Substitutions in a minibinder against a bacterial toxin

Target, a bacterial toxin or one domain of it: MASYKLSSAAESDLKRIWFRGLDEFGETQADAYYYRFIERFEQLAEQPYIAPAVDDIRQGYRRAVCGVDNIYYRIHGDSIKIMRVLGRQDAQLNL

Starting minibinder: DNEEKEELKKELEELMKLLREKKKEYRKVKASGDDSEASKEKAEELLDEILEIMDKIHVVRRKLQ

Predicted starting complex, target first:
């Protein structure tokens, strides 16, 4: 069974995304967007190589899109680890 | 089976109720305007709990499909 884990930084990223969505768009949309990430993580765990490698940004990372954000992850054995979830403007932040 | 699905529906209702209660508590902490470290820590704990409950709801809904 394919699985994923979140780094502590990715957990913080998701919390930030949720509470900002609550403030900007309301509870229903914030919840729906959060669940899009969960479903996307599950898809990536099942098909880890479907998203392109971005070694030029960070060695060993792959980048998948979800909404207006990018999911950065690594493949680790039979699972994946979600390293960061960052908006496109935030790509200069610590990868 | 039908009995397993009824138990999952009960769990879902309980989780949704808990989620609403935690979100209400979170809004009260944020609306207080309290900038203390204790208030910030409480808000962070509530965010963790809210997302954990949302994760559990996702799992239960998937089982009901």
């Amino acid at each position: 069974m394919a699985s994923y884990k979140l780094s502590s930084a990715a957990e913080s990223d998701l919390k930030r995304i949720w509470f900002r969505g609550l403030d900007e768009f309301g509870e229903t949309q914030a919840d729906a967007y959060y669940y899009r990430f969960i479903e996307r993580f599950e898809q990536l765990a099942e098909q880890p190589y479907i998203a392109p490698a971005v070694d030029d940004i960070r060695q060993g990372y792959r980048r998948a899109v979800c909404g207006v954000d990018n999911i950065y992850y690594r493949i680790h054995g039979d699972s994946i680890k979600i390293m960061r979830v960052l908006g496109r403007q935030d790509a200069q932040l610590n990868l | 089976d039908n009995e397993e699905k009824e138990e999952l529906k009960k769990e879902l209702e309980e989780l949704m109720k808990l989620l609403r209660e935690k979100k209400k508590e979170y809004r009260k902490v944020k609306a207080s305007g309290d900038d203390s470290e204790a208030s910030k820590e409480k808000a962070e704990e509530l965010l963790d709990e809210i997302l954990e409950i949302m994760d559990k709801i996702h799992v239960v809904r998937r089982k009901l499909q």

Every structure and binding outcome here is a computed prediction, and nothing was measured.

1. How does the D48V+R61V variant bind the target compared with the starting design? Prediction: It binds far more weakly. In the binder's second helix, Asp48 forms a salt bridge with target Lys15, while Arg61 only grazes target Tyr35. With both charges replaced by valine, the variant has no reliable placement on the target, and neither substitution can be singled out. The starting design stays.

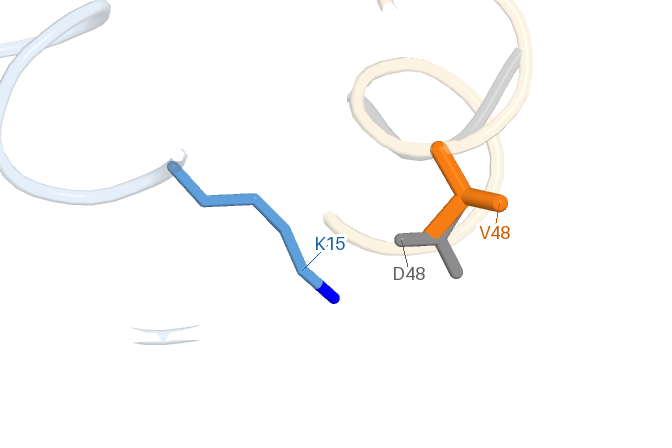
D48V near target Lys15, with the variant laid onto the earlier design's pose, the old side chain gray, the new one orange and target residues blue. Only one of the repeated predictions is pictured each time, with dashes for its possible hydrogen bonds; the text goes by what most predictions agree on, which may be fewer bonds.

2. How would you describe the impact of D48E+H58R on binding? Prediction: Strongly negative, most likely. Binder His58, in the second helix, lies against target Tyr35, Ile38 and Glu42 and hydrogen-bonds to that glutamate. Both replacements are longer and might fit poorly despite their suitable charges, but the binding mode is too uncertain to tell. Neither is kept.

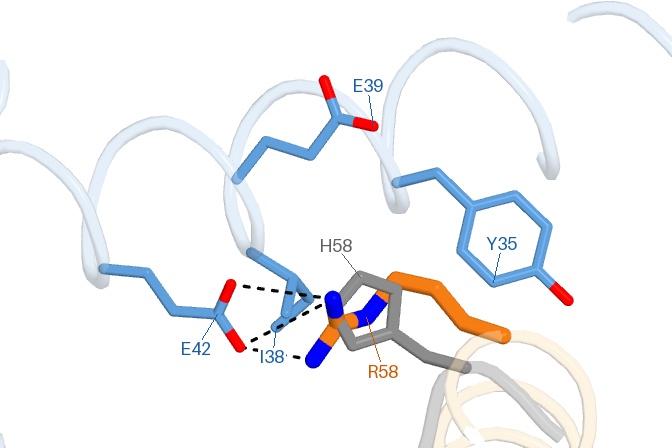
H58R with target Tyr35, Ile38, Glu39 and Glu42.

3. With E44T, is binding to the target tightened or loosened? Prediction: Greatly loosened, by the look of it. Glu44, in the binder's second helix, pairs with target Lys15, whereas the short, neutral threonine makes no lasting contact. Binder Tyr26 gains a contact with target Phe19, which apparently cannot make up for the salt bridge. Glu44 stays.

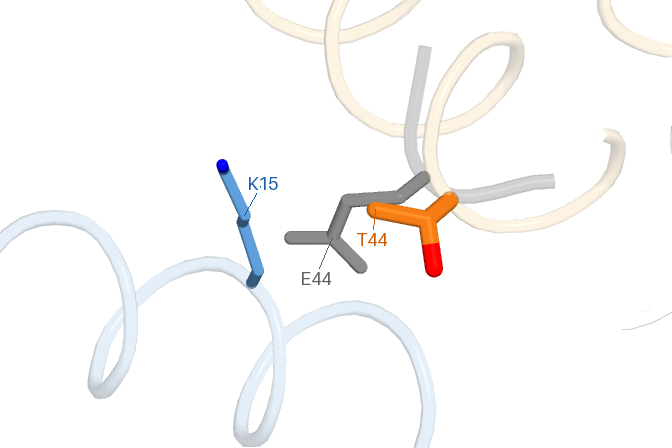
E44T with target Lys15.

4. Does K23E increase binding, decrease it or leave it unchanged? Prediction: Sharply decreased. From the binder's first helix, Lys23 forms salt bridges with target Glu27 and Asp31. The variant cannot be placed with confidence, plausibly because glutamate brings a negative charge to an already acidic patch. It is dropped.

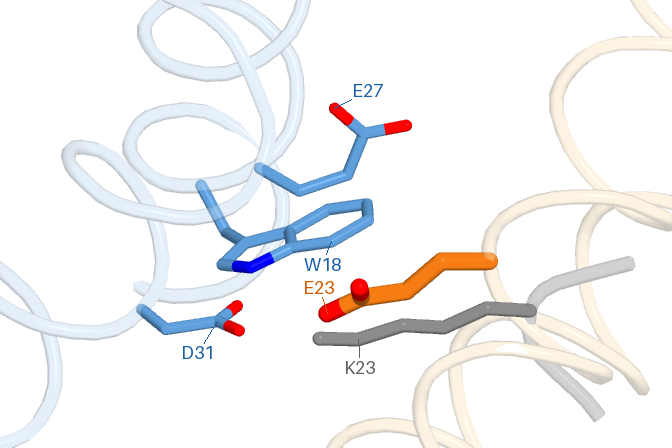
K23E with target Trp18, Glu27 and Asp31.

5. How does the R27Y+M54F variant bind compared with the best design so far? Prediction: It binds much more weakly. In the binder's first helix, Tyr27 trades arginine's salt bridge with target Glu27 for a hydrogen bond and touches target Leu22. In the second, Phe54 keeps methionine's contacts with target Asp31, Tyr34 and Tyr35 and adds Trp18, but the backbone hydrogen bond to Tyr35 disappears. Either the lost charge or the rigid ring could be responsible, and both are discarded.

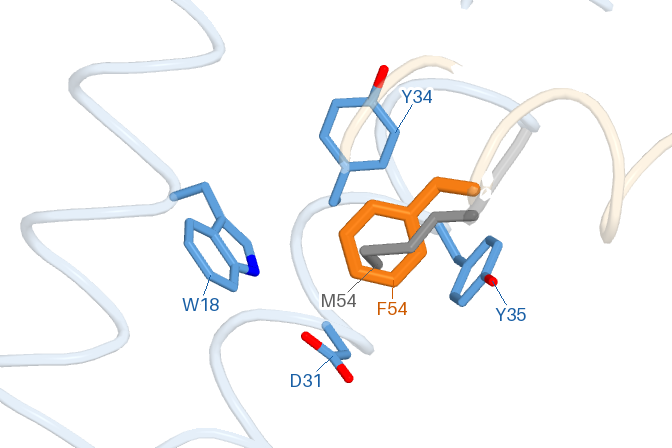
M54F with target Trp18, Asp31, Tyr34 and Tyr35.

6. What impact does L51R have on binding? Prediction: A large negative one, most likely. Leu51, midway along the binder's second helix, nestles among target Lys15, Trp18 and Tyr34. Arginine keeps Tyr34 and finds a salt bridge with target Glu11, but leaves Lys15 and Trp18. The new ion pair seems a poor exchange for covering this largely nonpolar surface, and Leu51 stays.

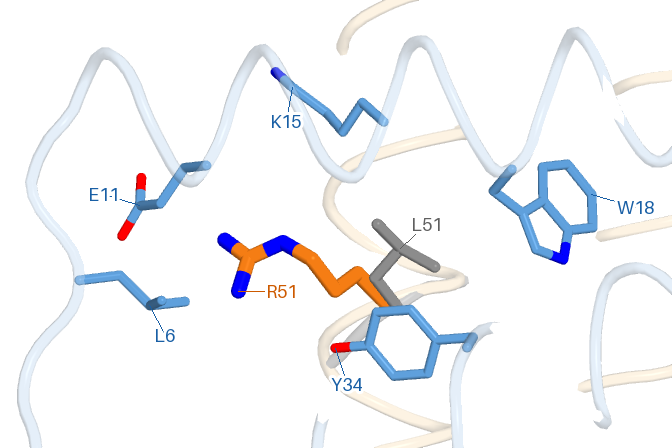
L51R with target Leu6, Glu11, Lys15, Trp18 and Tyr34.

7. Does I50F tighten or loosen binding? Prediction: It appears to loosen it greatly. At this position in the binder's second helix, isoleucine and phenylalanine both touch target Trp18, and binder Tyr26 even gains contacts with target Trp18 and Phe19. The contacts do not explain the loss. Ile50 stays.

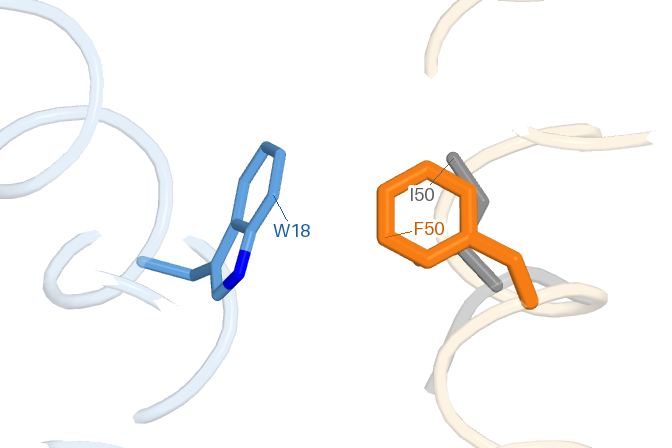
I50F with target Trp18.

8. Is binding increased, decreased or unchanged by L51F? Prediction: Increased. Like leucine, binder Phe51 touches target Lys15, Trp18 and Tyr34, and its ring may suit these aromatic neighbors. Nearby, binder Tyr26 gains target Phe19, while binder Ile50 slips off Trp18 and binder Asp55 no longer rests against Tyr34. This variant becomes the best design so far.

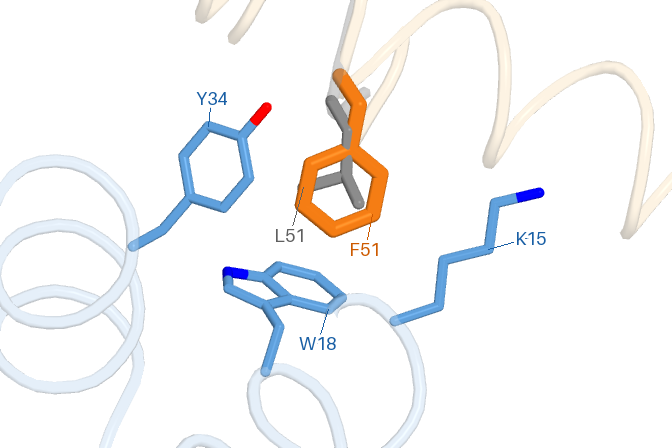
L51F with target Lys15, Trp18 and Tyr34.

9. How does the D48T variant bind compared with the best design so far? Prediction: It binds more tightly. Binder Thr48 replaces the salt bridge to target Lys15 with a hydrogen bond. Elsewhere, binder Tyr26 reaches target Trp18, binder Lys30 reaches target Phe19 and binder Phe51 reaches target Leu14. A small, neutral, polar side chain may let the helices settle closer while Glu44 still supplies the charge. D48T is carried forward alongside L51F.

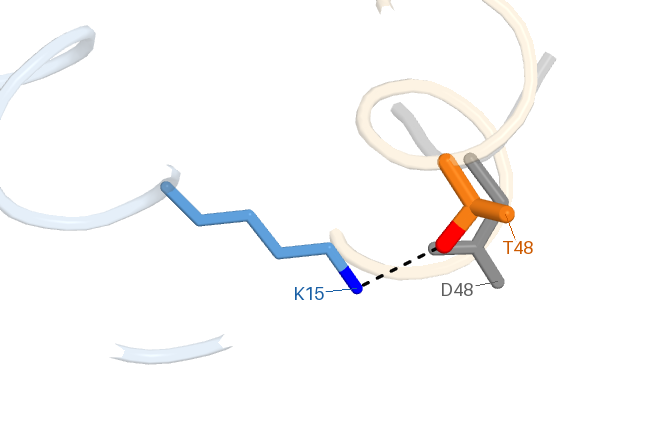
D48T with target Lys15.

10. How would you describe the impact of L47S? Prediction: Strongly negative, most likely. Leu47, in the binder's second helix, now lies against target Lys15 and Trp18. Serine touches only target Phe19, and the contacts just gained by binder Tyr26, Lys30 and Phe51 vanish. Leucine's nonpolar bulk probably supports the surrounding fit, and it is retained.

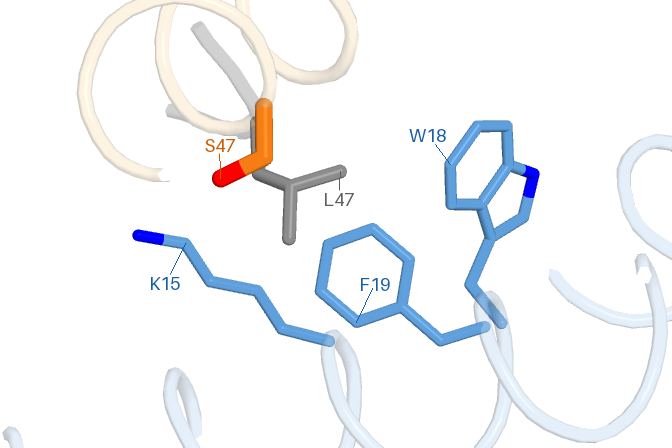
L47S with target Lys15, Trp18 and Phe19.

11. With R61Y, is binding tightened or loosened? Prediction: Much loosened, by the look of it. Arg61, near the binder's C-terminus, only brushes target Tyr35, and tyrosine makes no persistent contact. So small a contact change does not explain the result, though the arginine's charge might complement the acidic target surface nearby. Arg61 stays.

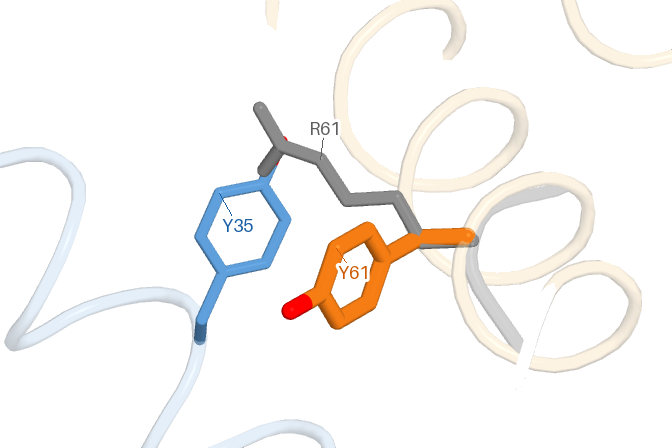
R61Y with target Tyr35.

12. Does K23L+L47H increase binding, decrease it or leave it unchanged? Prediction: Greatly decreased. The binder loses the charge that pairs with target Glu27 and Asp31, and puts a polar ring where leucine met target Lys15 and Trp18. No dependable pose emerges. Either substitution could do harm, and neither is kept.

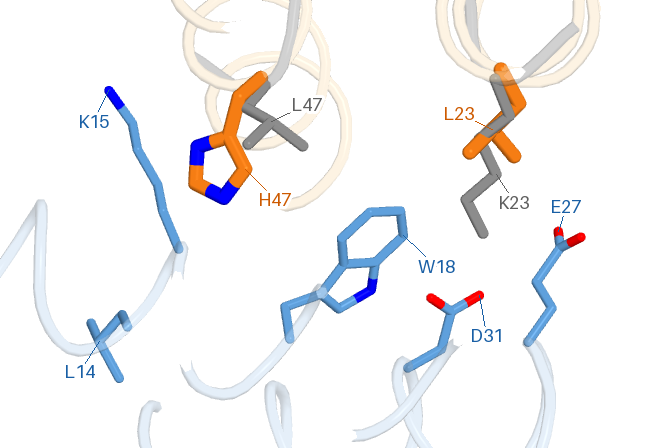
K23L+L47H laid onto the earlier design's pose, with target Leu14, Lys15, Trp18, Glu27 and Asp31.

13. How does the K23R variant bind compared with the best design so far? Prediction: It binds more weakly. Binder Arg23 preserves the salt bridges with target Glu27 and Asp31. However, binder Tyr26 and Leu47 lose target Trp18, and Leu47 picks up target Phe19 as binder Lys30 leaves it. The bulkier charged group may nudge the helices out of place, so charge alone seems insufficient. Lys23 stays.

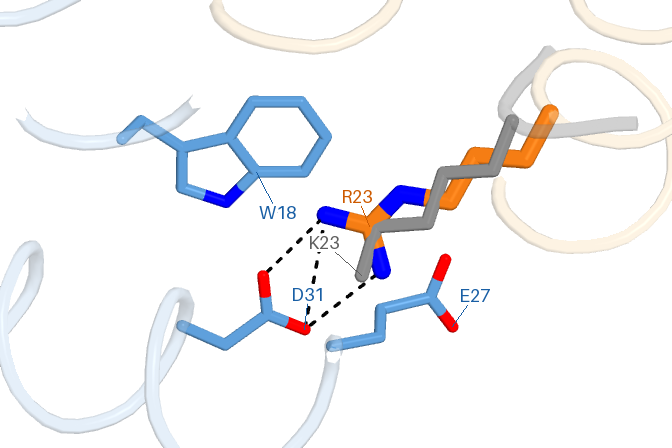
K23R with target Trp18, Glu27 and Asp31.

14. What impact does T48W have on binding? Prediction: A large negative one, most likely. A bulky indole replaces the binder's small hydrogen-bonding partner for target Lys15, and the variant's position on the target becomes uncertain. Crowding is a plausible cause. Thr48 stays.

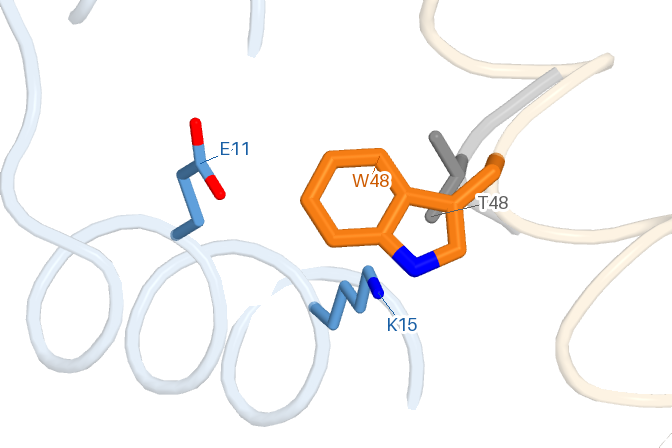
T48W with target Glu11 and Lys15.

15. With Y26F+E44D, is binding tightened or loosened? Prediction: Tightened, by the look of it. In the binder's first helix, Phe26 meets target Trp18 and Phe19 as tyrosine did, without the polar hydroxyl. The shorter binder Asp44 keeps the salt bridge with target Lys15 and now also lies against it. Either could help, and the credit cannot be divided. Both join the best design so far.

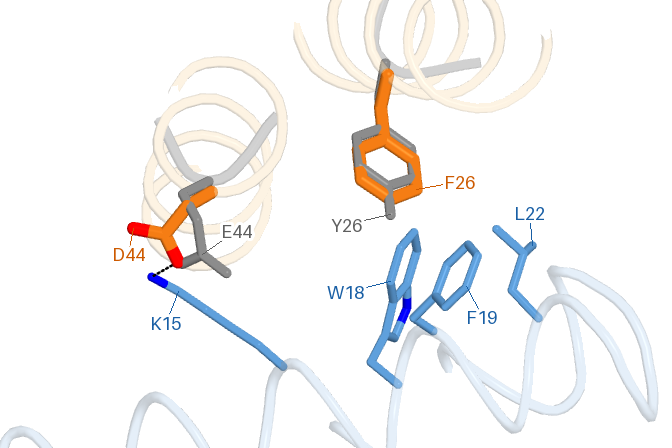
Y26F+E44D with target Lys15, Trp18, Phe19 and Leu22.

16. Is binding increased, decreased or unchanged by R27K? Prediction: Essentially unchanged. Binder Lys27 maintains the salt bridge with target Glu27 and adds a contact with target Leu22. Either positive side chain seems to serve here, unlike at binder position 23. Arg27 is retained.

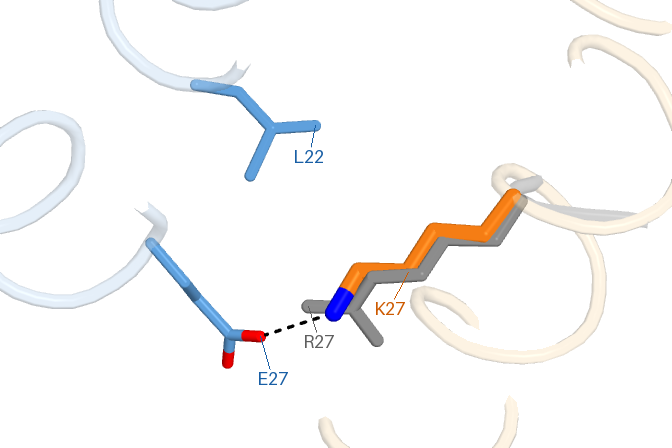
R27K with target Leu22 and Glu27.

17. How does the H58N variant bind compared with the best design so far? Prediction: It binds far more weakly. Binder Asn58 still touches target Ile38 and hydrogen-bonds to target Tyr34, but loses histidine's contacts with Tyr35 and Glu42. Binder Asp44 also parts from target Lys15, and binder Met54 from target Asp31. The histidine ring may hold the second helix in register along its length. His58 stays.

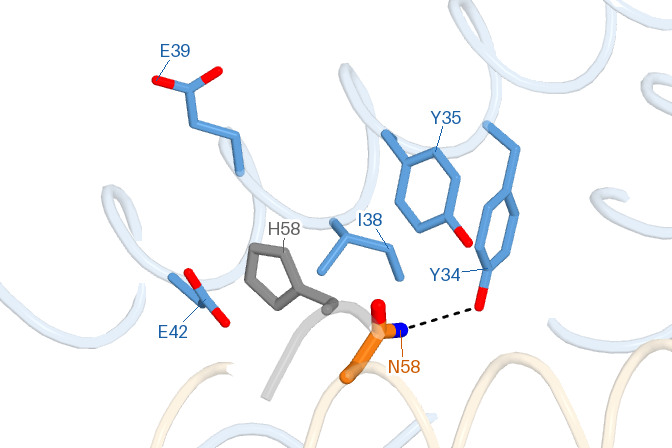
H58N with target Tyr34, Tyr35, Ile38, Glu39 and Glu42.

18. How would you describe the impact of F51L? Prediction: Negligible, most likely. The restored binder leucine touches target Leu14, Lys15, Trp18 and Tyr34, just as phenylalanine does. The ring's earlier advantage thus seems to depend on context: with the intervening substitutions in place, leucine also reaches Leu14 and serves about as well. Phe51 is retained.

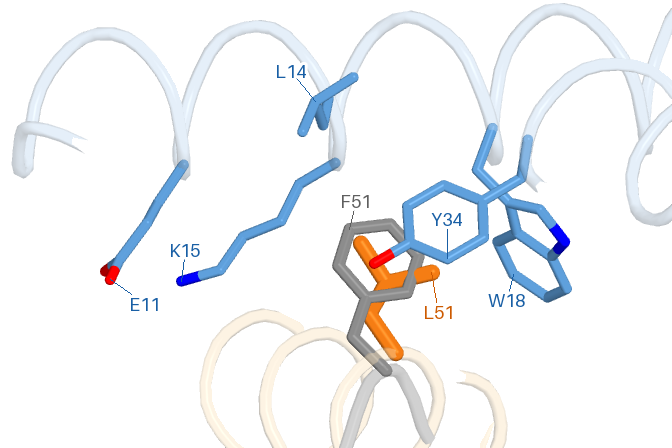
F51L with target Glu11, Leu14, Lys15, Trp18 and Tyr34.

19. Does R62K tighten or loosen binding? Prediction: Seemingly neither. Near the end of the binder's second helix, lysine forms the same salt bridge with target Glu42 as arginine, which suggests that either can supply the charge. Arg62 stays.

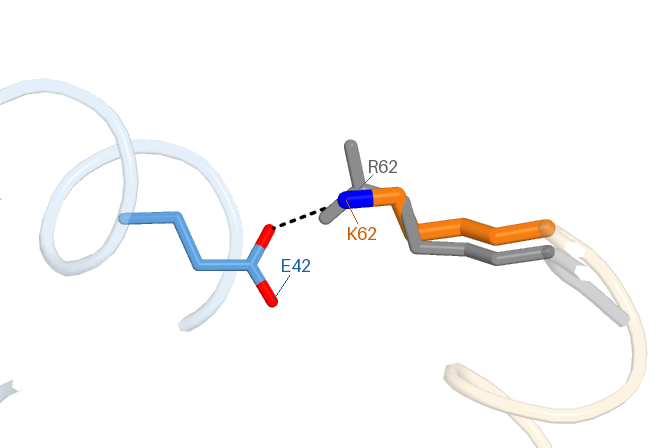
R62K with target Glu42.

The best design overall is variant 15, carrying Y26F+E44D+D48T+L51F. It has a confidently modelled interface and is predicted to bind far more tightly than the starting design.

Final minibinder: DNEEKEELKKELEELMKLLREKKKEFRKVKASGDDSEASKEKADELLTEIFEIMDKIHVVRRKLQ

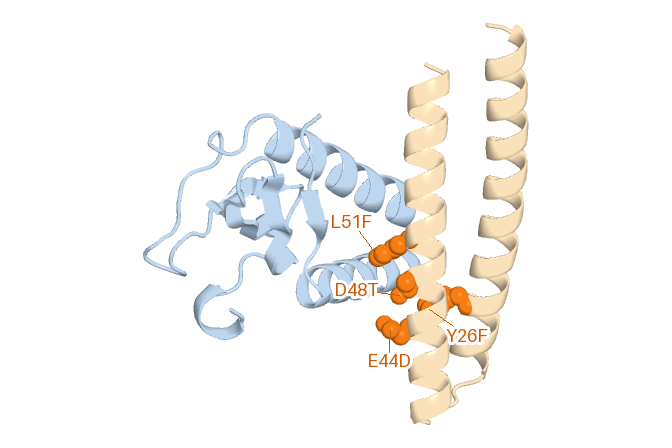
The final complex, with the target pale blue, the binder pale orange and the side chains that differ from the start as orange spheres.

For this target, the predictions favor a nonpolar center flanked by matched charges. Binder Phe26, Leu47, Ile50 and Phe51 together cover target Leu14, Trp18, Phe19, Tyr34 and the side chain of Lys15, with leucine equally acceptable at position 51 in the final context. Binder Met54 and His58 continue the interface across target Tyr35 and its neighbors, with His58 also hydrogen-bonding to Glu42.

Around that center, target Lys15 is best served by an acidic residue at binder position 44 and a small polar threonine at 48. Target Glu27 and Asp31 favor lysine at binder position 23, while either lysine or arginine works at 27 and 62. Binder Arg61 is worth keeping despite its slight contact.

The predictions argue against serine at binder position 47, arginine at 51, large rings at 48 and 50, asparagine at 58, and removing the charge at 44 or reversing it at 23. Added contacts alone are a poor guide, since several variants gain them and are still predicted to bind much more weakly.